# Nanobody interface with a plasmid maintenance system killer family protein

Target, from Enterobacteriaceae (possibly one domain of the protein): MIHSFEEKNLEQLFTSGKSQSGLPTDITNSLKRALNELHAAGSEADLIRLKSRNYEKIHHTRLRERERAGDMSSIRVSSKYRLLFTWANGGANRVKLTAHAHA

Starting nanobody (VHH): QVQLVESGGGLVQAGGSLRLSCAVSGRSASDYPMGWFRQAPGKEREFVAGISYSGVLTYVADSAKGRFTISRDNAKNSVYLQMDSLKPEDTALYYCAAEKSGTSNSYTDISGYGYWGQGTQVTVSS

The site spans the target's N-terminal loop (Ile2 to Glu7), helical residues Lys8, Glu11, Phe14 and Thr15, and a patch comprising Arg66 to Ala69, Arg94 and Lys96. The binder's CDR1 meets target Lys8, CDR2 gathers around target Glu11, and CDR3 reaches the arginine-rich patch.

Nothing here is measured: all structures and effects are computed. Numbering is sequential along each chain and follows no antibody scheme. Each variant is built on and compared with the incumbent, the best design so far.

## The CDR3 tip and position 57

If you make T103N/S104V/N105R in this binder, predicted binding stays put. Position 103 moves from target Glu67 to Ala69, and Val104 trades a backbone hydrogen bond to target Arg94 for side-chain packing. Arg105 keeps target Thr86 but gives up Arg68 and Ala69. The starting design remains the incumbent.

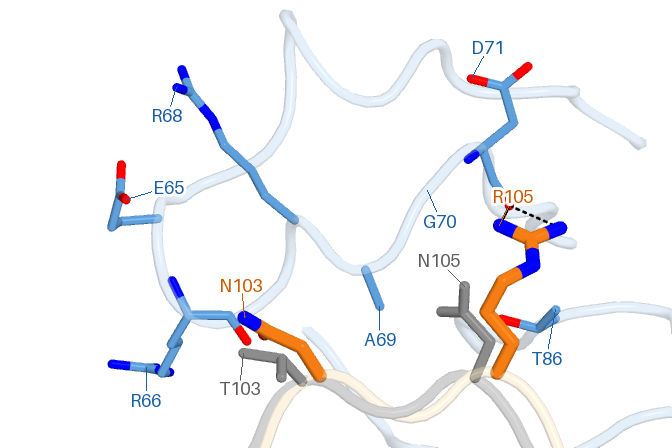
N105R and T103N near target Arg68, Ala69 and Thr86, with old side chains gray, new ones orange and target residues blue. The close-ups each come from a single predicted structure, whose polar contacts are dashed; only those that persist from model to model count as bonds in the text.

L57F/T103N/N105R renders the binder more potent in the prediction, and all three mutations carry forward. Leu57 touches only target Phe5, whereas Phe57 also reaches Glu11 and Phe14. Asn103 has no lasting contact, and Arg105 rests against target Ala69. A larger ring joining the target's phenylalanines is a plausible source of the gain, though L57F is not tested alone.

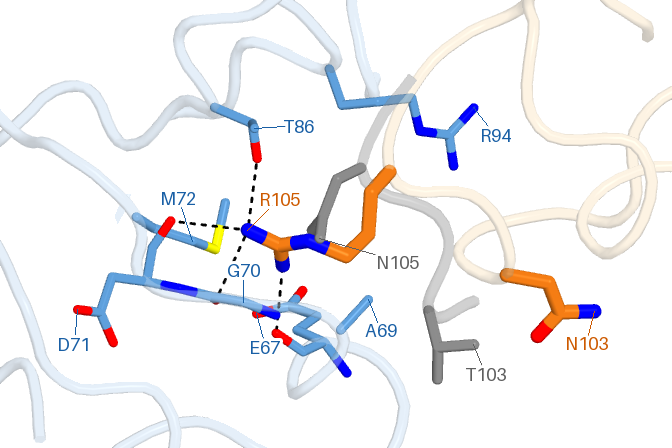
N105R and T103N near target Glu67, Ala69, Thr86 and Arg94.

With S104V in place, modelled binding is weaker than for the incumbent. Ser104 only grazes target Arg94, while valine lies against it. The closer contact brings no benefit in this pose, and the contacts do not explain the loss.

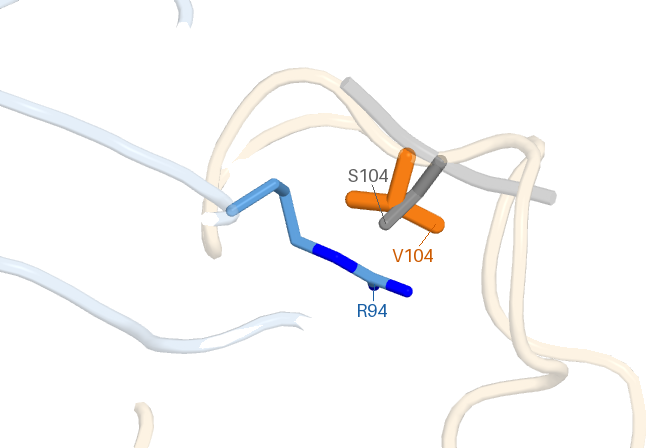
S104V beside target Arg94.

## CDR2 and the base of CDR3

After Y53W/V56K/R105L, the predicted affinity is far lower, and the binder has no reliable placement. In the incumbent, Tyr53 hydrogen-bonds to the backbone of target Glu6 and lies along Glu7, Lys8 and Glu11. Val56 touches target Thr15, and Arg105 touches target Ala69. Putting a charge in place of valine may be costly, but the three effects cannot be separated.

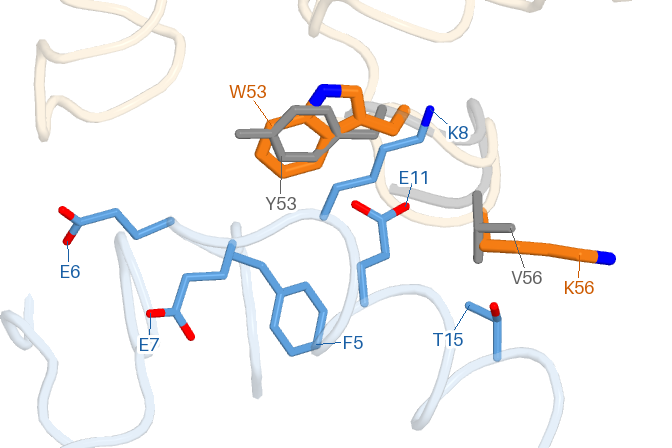
Y53W and V56K with target Glu6, Glu7, Lys8, Glu11 and Thr15.

If you make G112A, computed binding goes down. Neither residue at this CDR3 position holds a contact with the target, so any effect is presumably indirect, perhaps through loop shape.

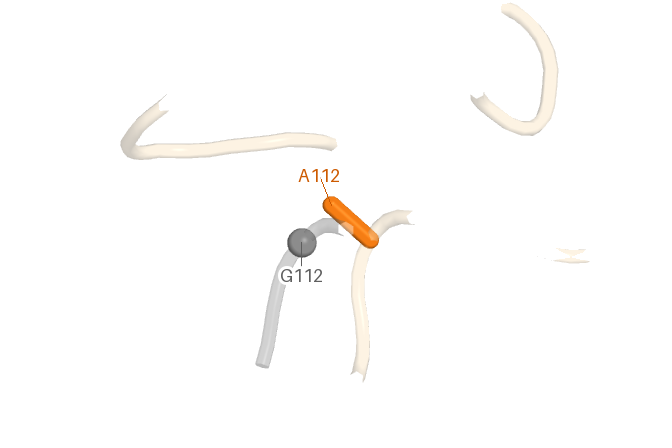
G112A, with no target residue close enough to draw.

S52I renders the binder far less potent in the model, leaving its position on the target uncertain. Ser52 hydrogen-bonds to target Glu11. Isoleucine removes the hydroxyl and puts a branched hydrocarbon beside a carboxylate, which suggests that this position needs a small hydrogen-bond donor.

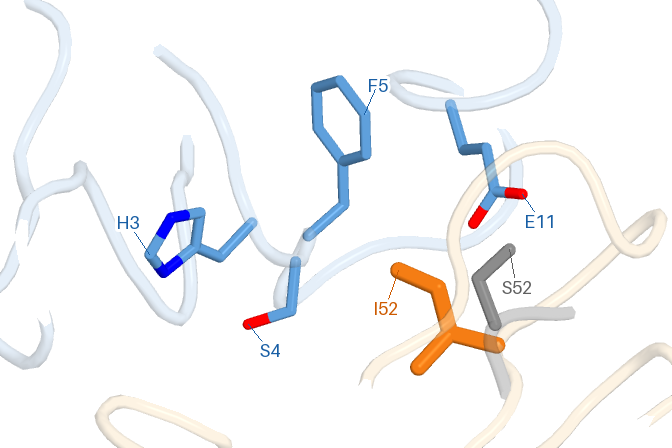
S52I laid onto the earlier design's pose, with target Phe5 and Glu11.

With Y53W/S104V/G112A in place, predicted binding is stronger, and this variant becomes the incumbent. The pose shifts. Trp53 loses the tyrosine's hydrogen bond to target Glu6 but lies along the whole stretch from Phe5 to Lys8, still bonding to Glu11 through its backbone. Val104 now pairs backbone to backbone with target Glu6, and its backbone also bonds to Arg94.

Elsewhere, binder Ser30 switches to a backbone bond with target Lys8, while binder Ser106 and Tyr107 leave target Asn93 and His3, respectively. S104V and G112A are each unfavorable alone, so their value appears to depend on the combination and its new pose.

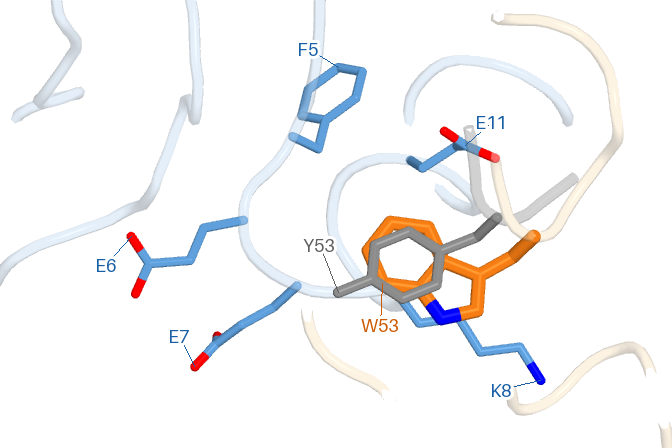
Y53W with target Phe5, Glu6, Glu7, Lys8 and Glu11.

## Polar contacts at target Glu6, Lys8 and Glu11

After D31T/S54A/V104K, the expected affinity is far lower, with no dependable binding geometry. The mutations remove the charge that pairs binder Asp31 with target Lys8 and the hydroxyl that links binder Ser54 to target Glu11. They also put a lysine near target Arg94 and Lys96. Any of these could contribute.

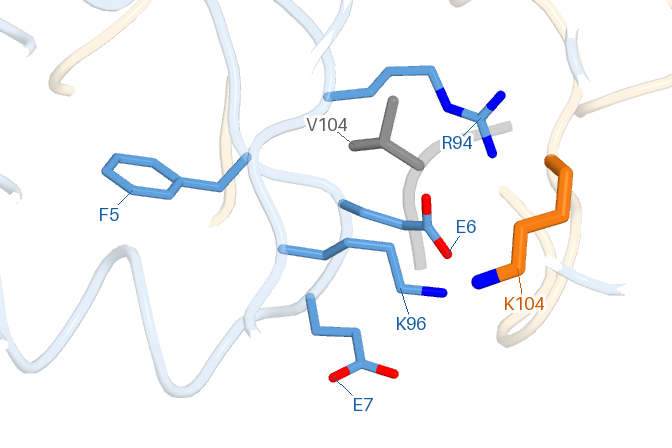
V104K laid onto the earlier design's pose, with target Glu6, Arg94 and Lys96.

If you make S54A/V104L/R105K, predicted binding goes down sharply. Ala54 keeps only the backbone bond to target Glu11. Leu104 retains the pairing with target Glu6 and touches Phe5, but loses Arg94. Lys105 forms a salt bridge with target Glu6, yet sits near the like charge of Arg94, which Arg105 only brushes. Binder Tyr59 also loses its bond to the backbone of target His3. The new salt bridge evidently does not make up for the rest.

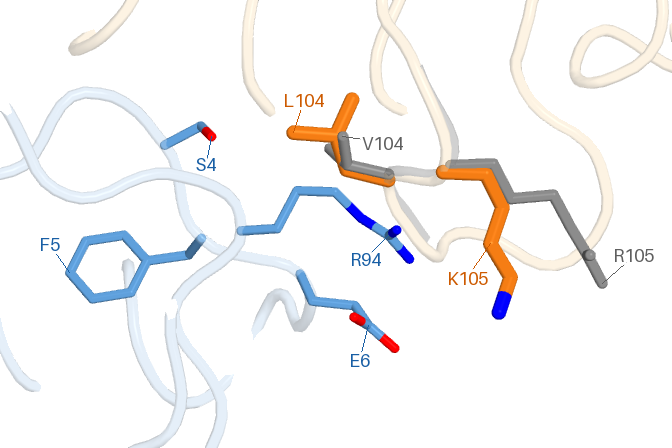
V104L and R105K with target Phe5, Glu6 and Arg94.

## Along CDR3

G114A renders the binder neither more nor less potent in the prediction, and is not kept. Position 114 stays clear of the target with either residue. Binder Trp53 loses its backbone bond to target Glu11 at no apparent cost.

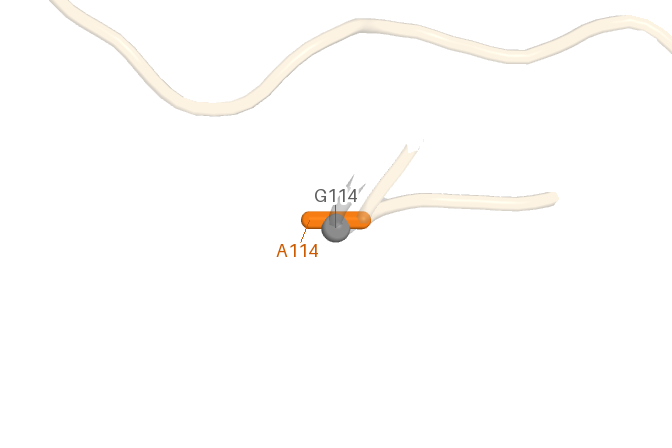
G114A, with no target residue near enough to show.

With Y107L in place, modelled binding is far weaker, and no trustworthy complex emerges. Tyr107 has only a glancing contact with target Ser4, too little to explain the result. Its ring may instead support the conformation of CDR3.

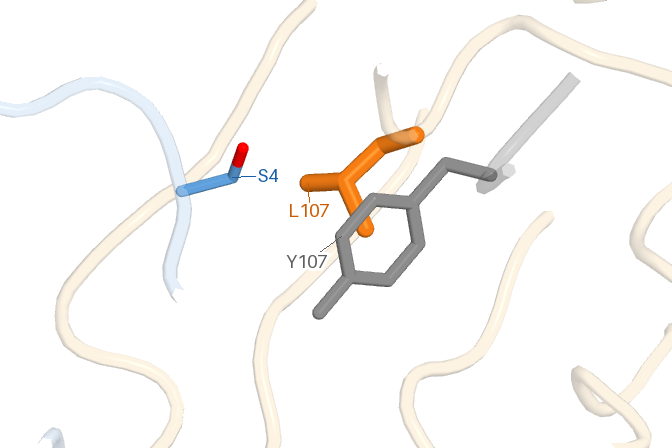
Y107L beside target Ser4.

After E99L, the predicted affinity is higher, and the mutation joins the incumbent. Neither Glu99 nor Leu99 engages the target. Further along the loop, however, binder Arg105 gains a hydrogen bond to the backbone of target Arg68 and settles against Arg94. Replacing a charge with a hydrophobic side chain at the base of CDR3 may position the tip better.

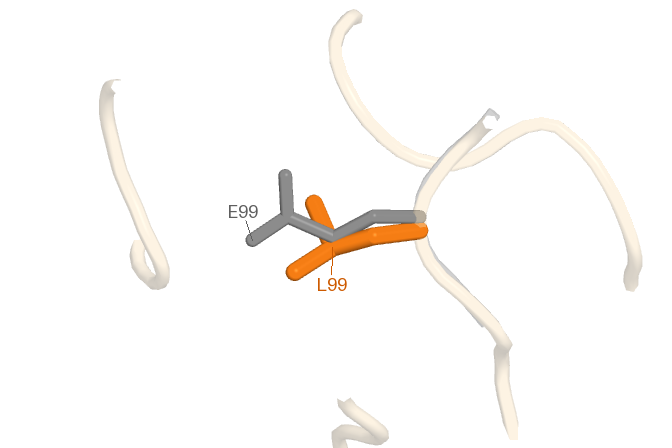
E99L, with no target residue within drawing range.

If you make N103R/V104Y/G114S, computed binding goes down steeply. Asn103 hydrogen-bonds to target Glu6 in the incumbent, whereas Arg103 lands near target Arg66, where repulsion is likely. Tyr104 exchanges the backbone pairing with target Glu6 for bonds to Phe5 and Arg94, and position 114 remains out of contact. Binder Arg105 loses its hold on target Arg68 and Arg94, so the disruption extends across the tip.

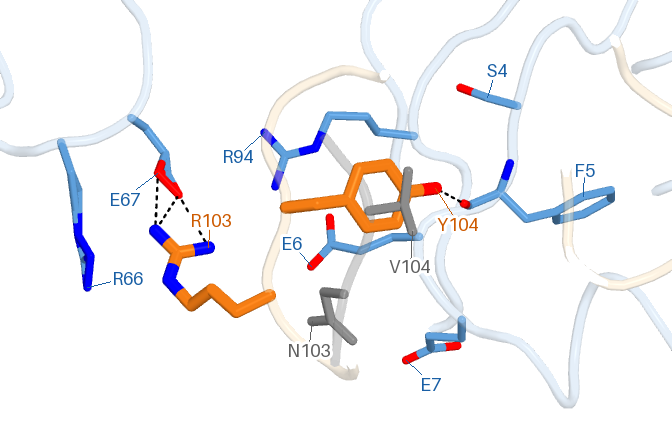
V104Y and N103R with target Phe5, Glu6, Arg66 and Arg94.

## CDR2 around target Glu11

S54Y renders the binder less potent in the model. Tyr54 reaches target Lys8 and hydrogen-bonds to Gln12, but lacks the serine's side-chain bond to Glu11. Binder Trp53 and Val56 gain contacts, while Phe57 lets go of target Glu11 and Phe14, and Arg105 loses target Arg68. The large ring seems to displace better interactions than it creates.

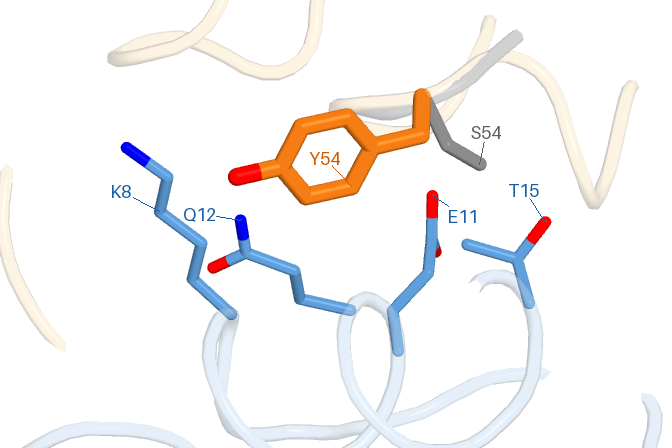
S54Y with target Lys8, Glu11, Gln12 and Thr15.

With S52D/S54R/F57V in place, predicted binding is far weaker, and the model cannot place the binder with confidence. Both serine hydroxyls serving target Glu11 are gone, and Asp52 would face a like charge. Valine is probably too short to cover target Ile2, His3, Phe5 and Phe14 as Phe57 does. The individual costs are unknown.

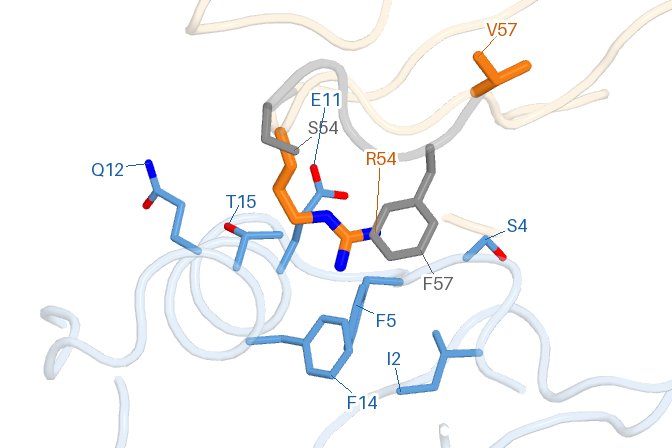
F57V and S54R laid onto the earlier design's pose, with target Ile2, Phe5, Glu11 and Phe14.

After S52Q/S54R/V104Y, the expected affinity is far lower, again without a well-defined complex. Glutamine and arginine can both donate hydrogen bonds, but may be too long to meet target Glu11 as the serines do. The simultaneous replacement of Val104, whose backbone pairs with target Glu6, leaves the cause open.

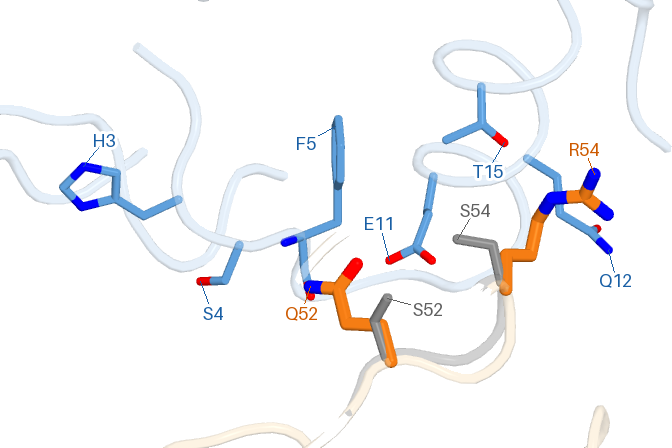
S54R and S52Q laid onto the earlier design's pose, with target Phe5, Glu11, Gln12 and Thr15.

## The whole interface

The best design carries Y53W/L57F/E99L/T103N/S104V/N105R/G112A. It is predicted to bind far better than the starting nanobody, and its interface is modelled with confidence.

Final sequence: QVQLVESGGGLVQAGGSLRLSCAVSGRSASDYPMGWFRQAPGKEREFVAGISWSGVFTYVADSAKGRFTISRDNAKNSVYLQMDSLKPEDTALYYCAALKSGNVRSYTDISAYGYWGQGTQVTVSS

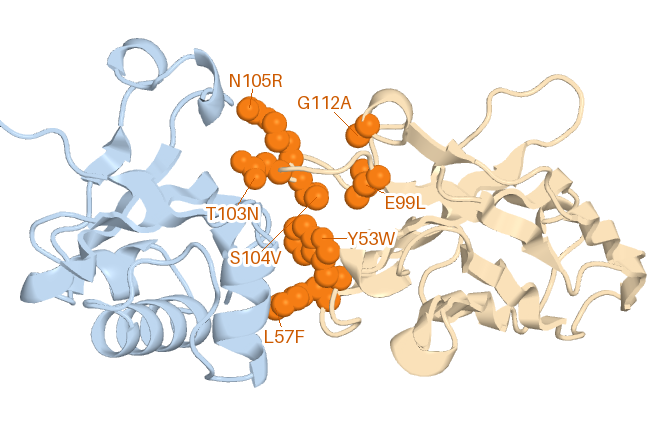
The final complex, with the target pale blue, the binder pale orange and side chains that differ from the start as orange spheres.

The predictions favor small hydroxyl side chains at binder positions 52 and 54, both bonded to target Glu11. Around them, large aromatics fit well: Trp53 along target Glu7 and Lys8, and Phe57 against target Phe5 and Phe14. Binder Asp31 supplies a negative charge for target Lys8, Val56 covers target Thr15, and Tyr59 bonds to the backbone of target His3.

In CDR3, the favored arrangement has Asn103 and the backbone of Val104 bonding to target Glu6. Binder Arg105 reaches the backbone of target Arg66 and Arg68, despite the like charge of nearby Arg94. Leu99 and Tyr107 appear to matter through loop structure, while Val104 and Ala112 are supported only together with Trp53.

The predictions argue against bulk at 52 or 54 and against leucine at 107. Less certainly, since these mutations come only in groups, they disfavor shrinking Phe57, removing the charge of Asp31, or adding positive charge at 103 or 104 beside the target's basic patch.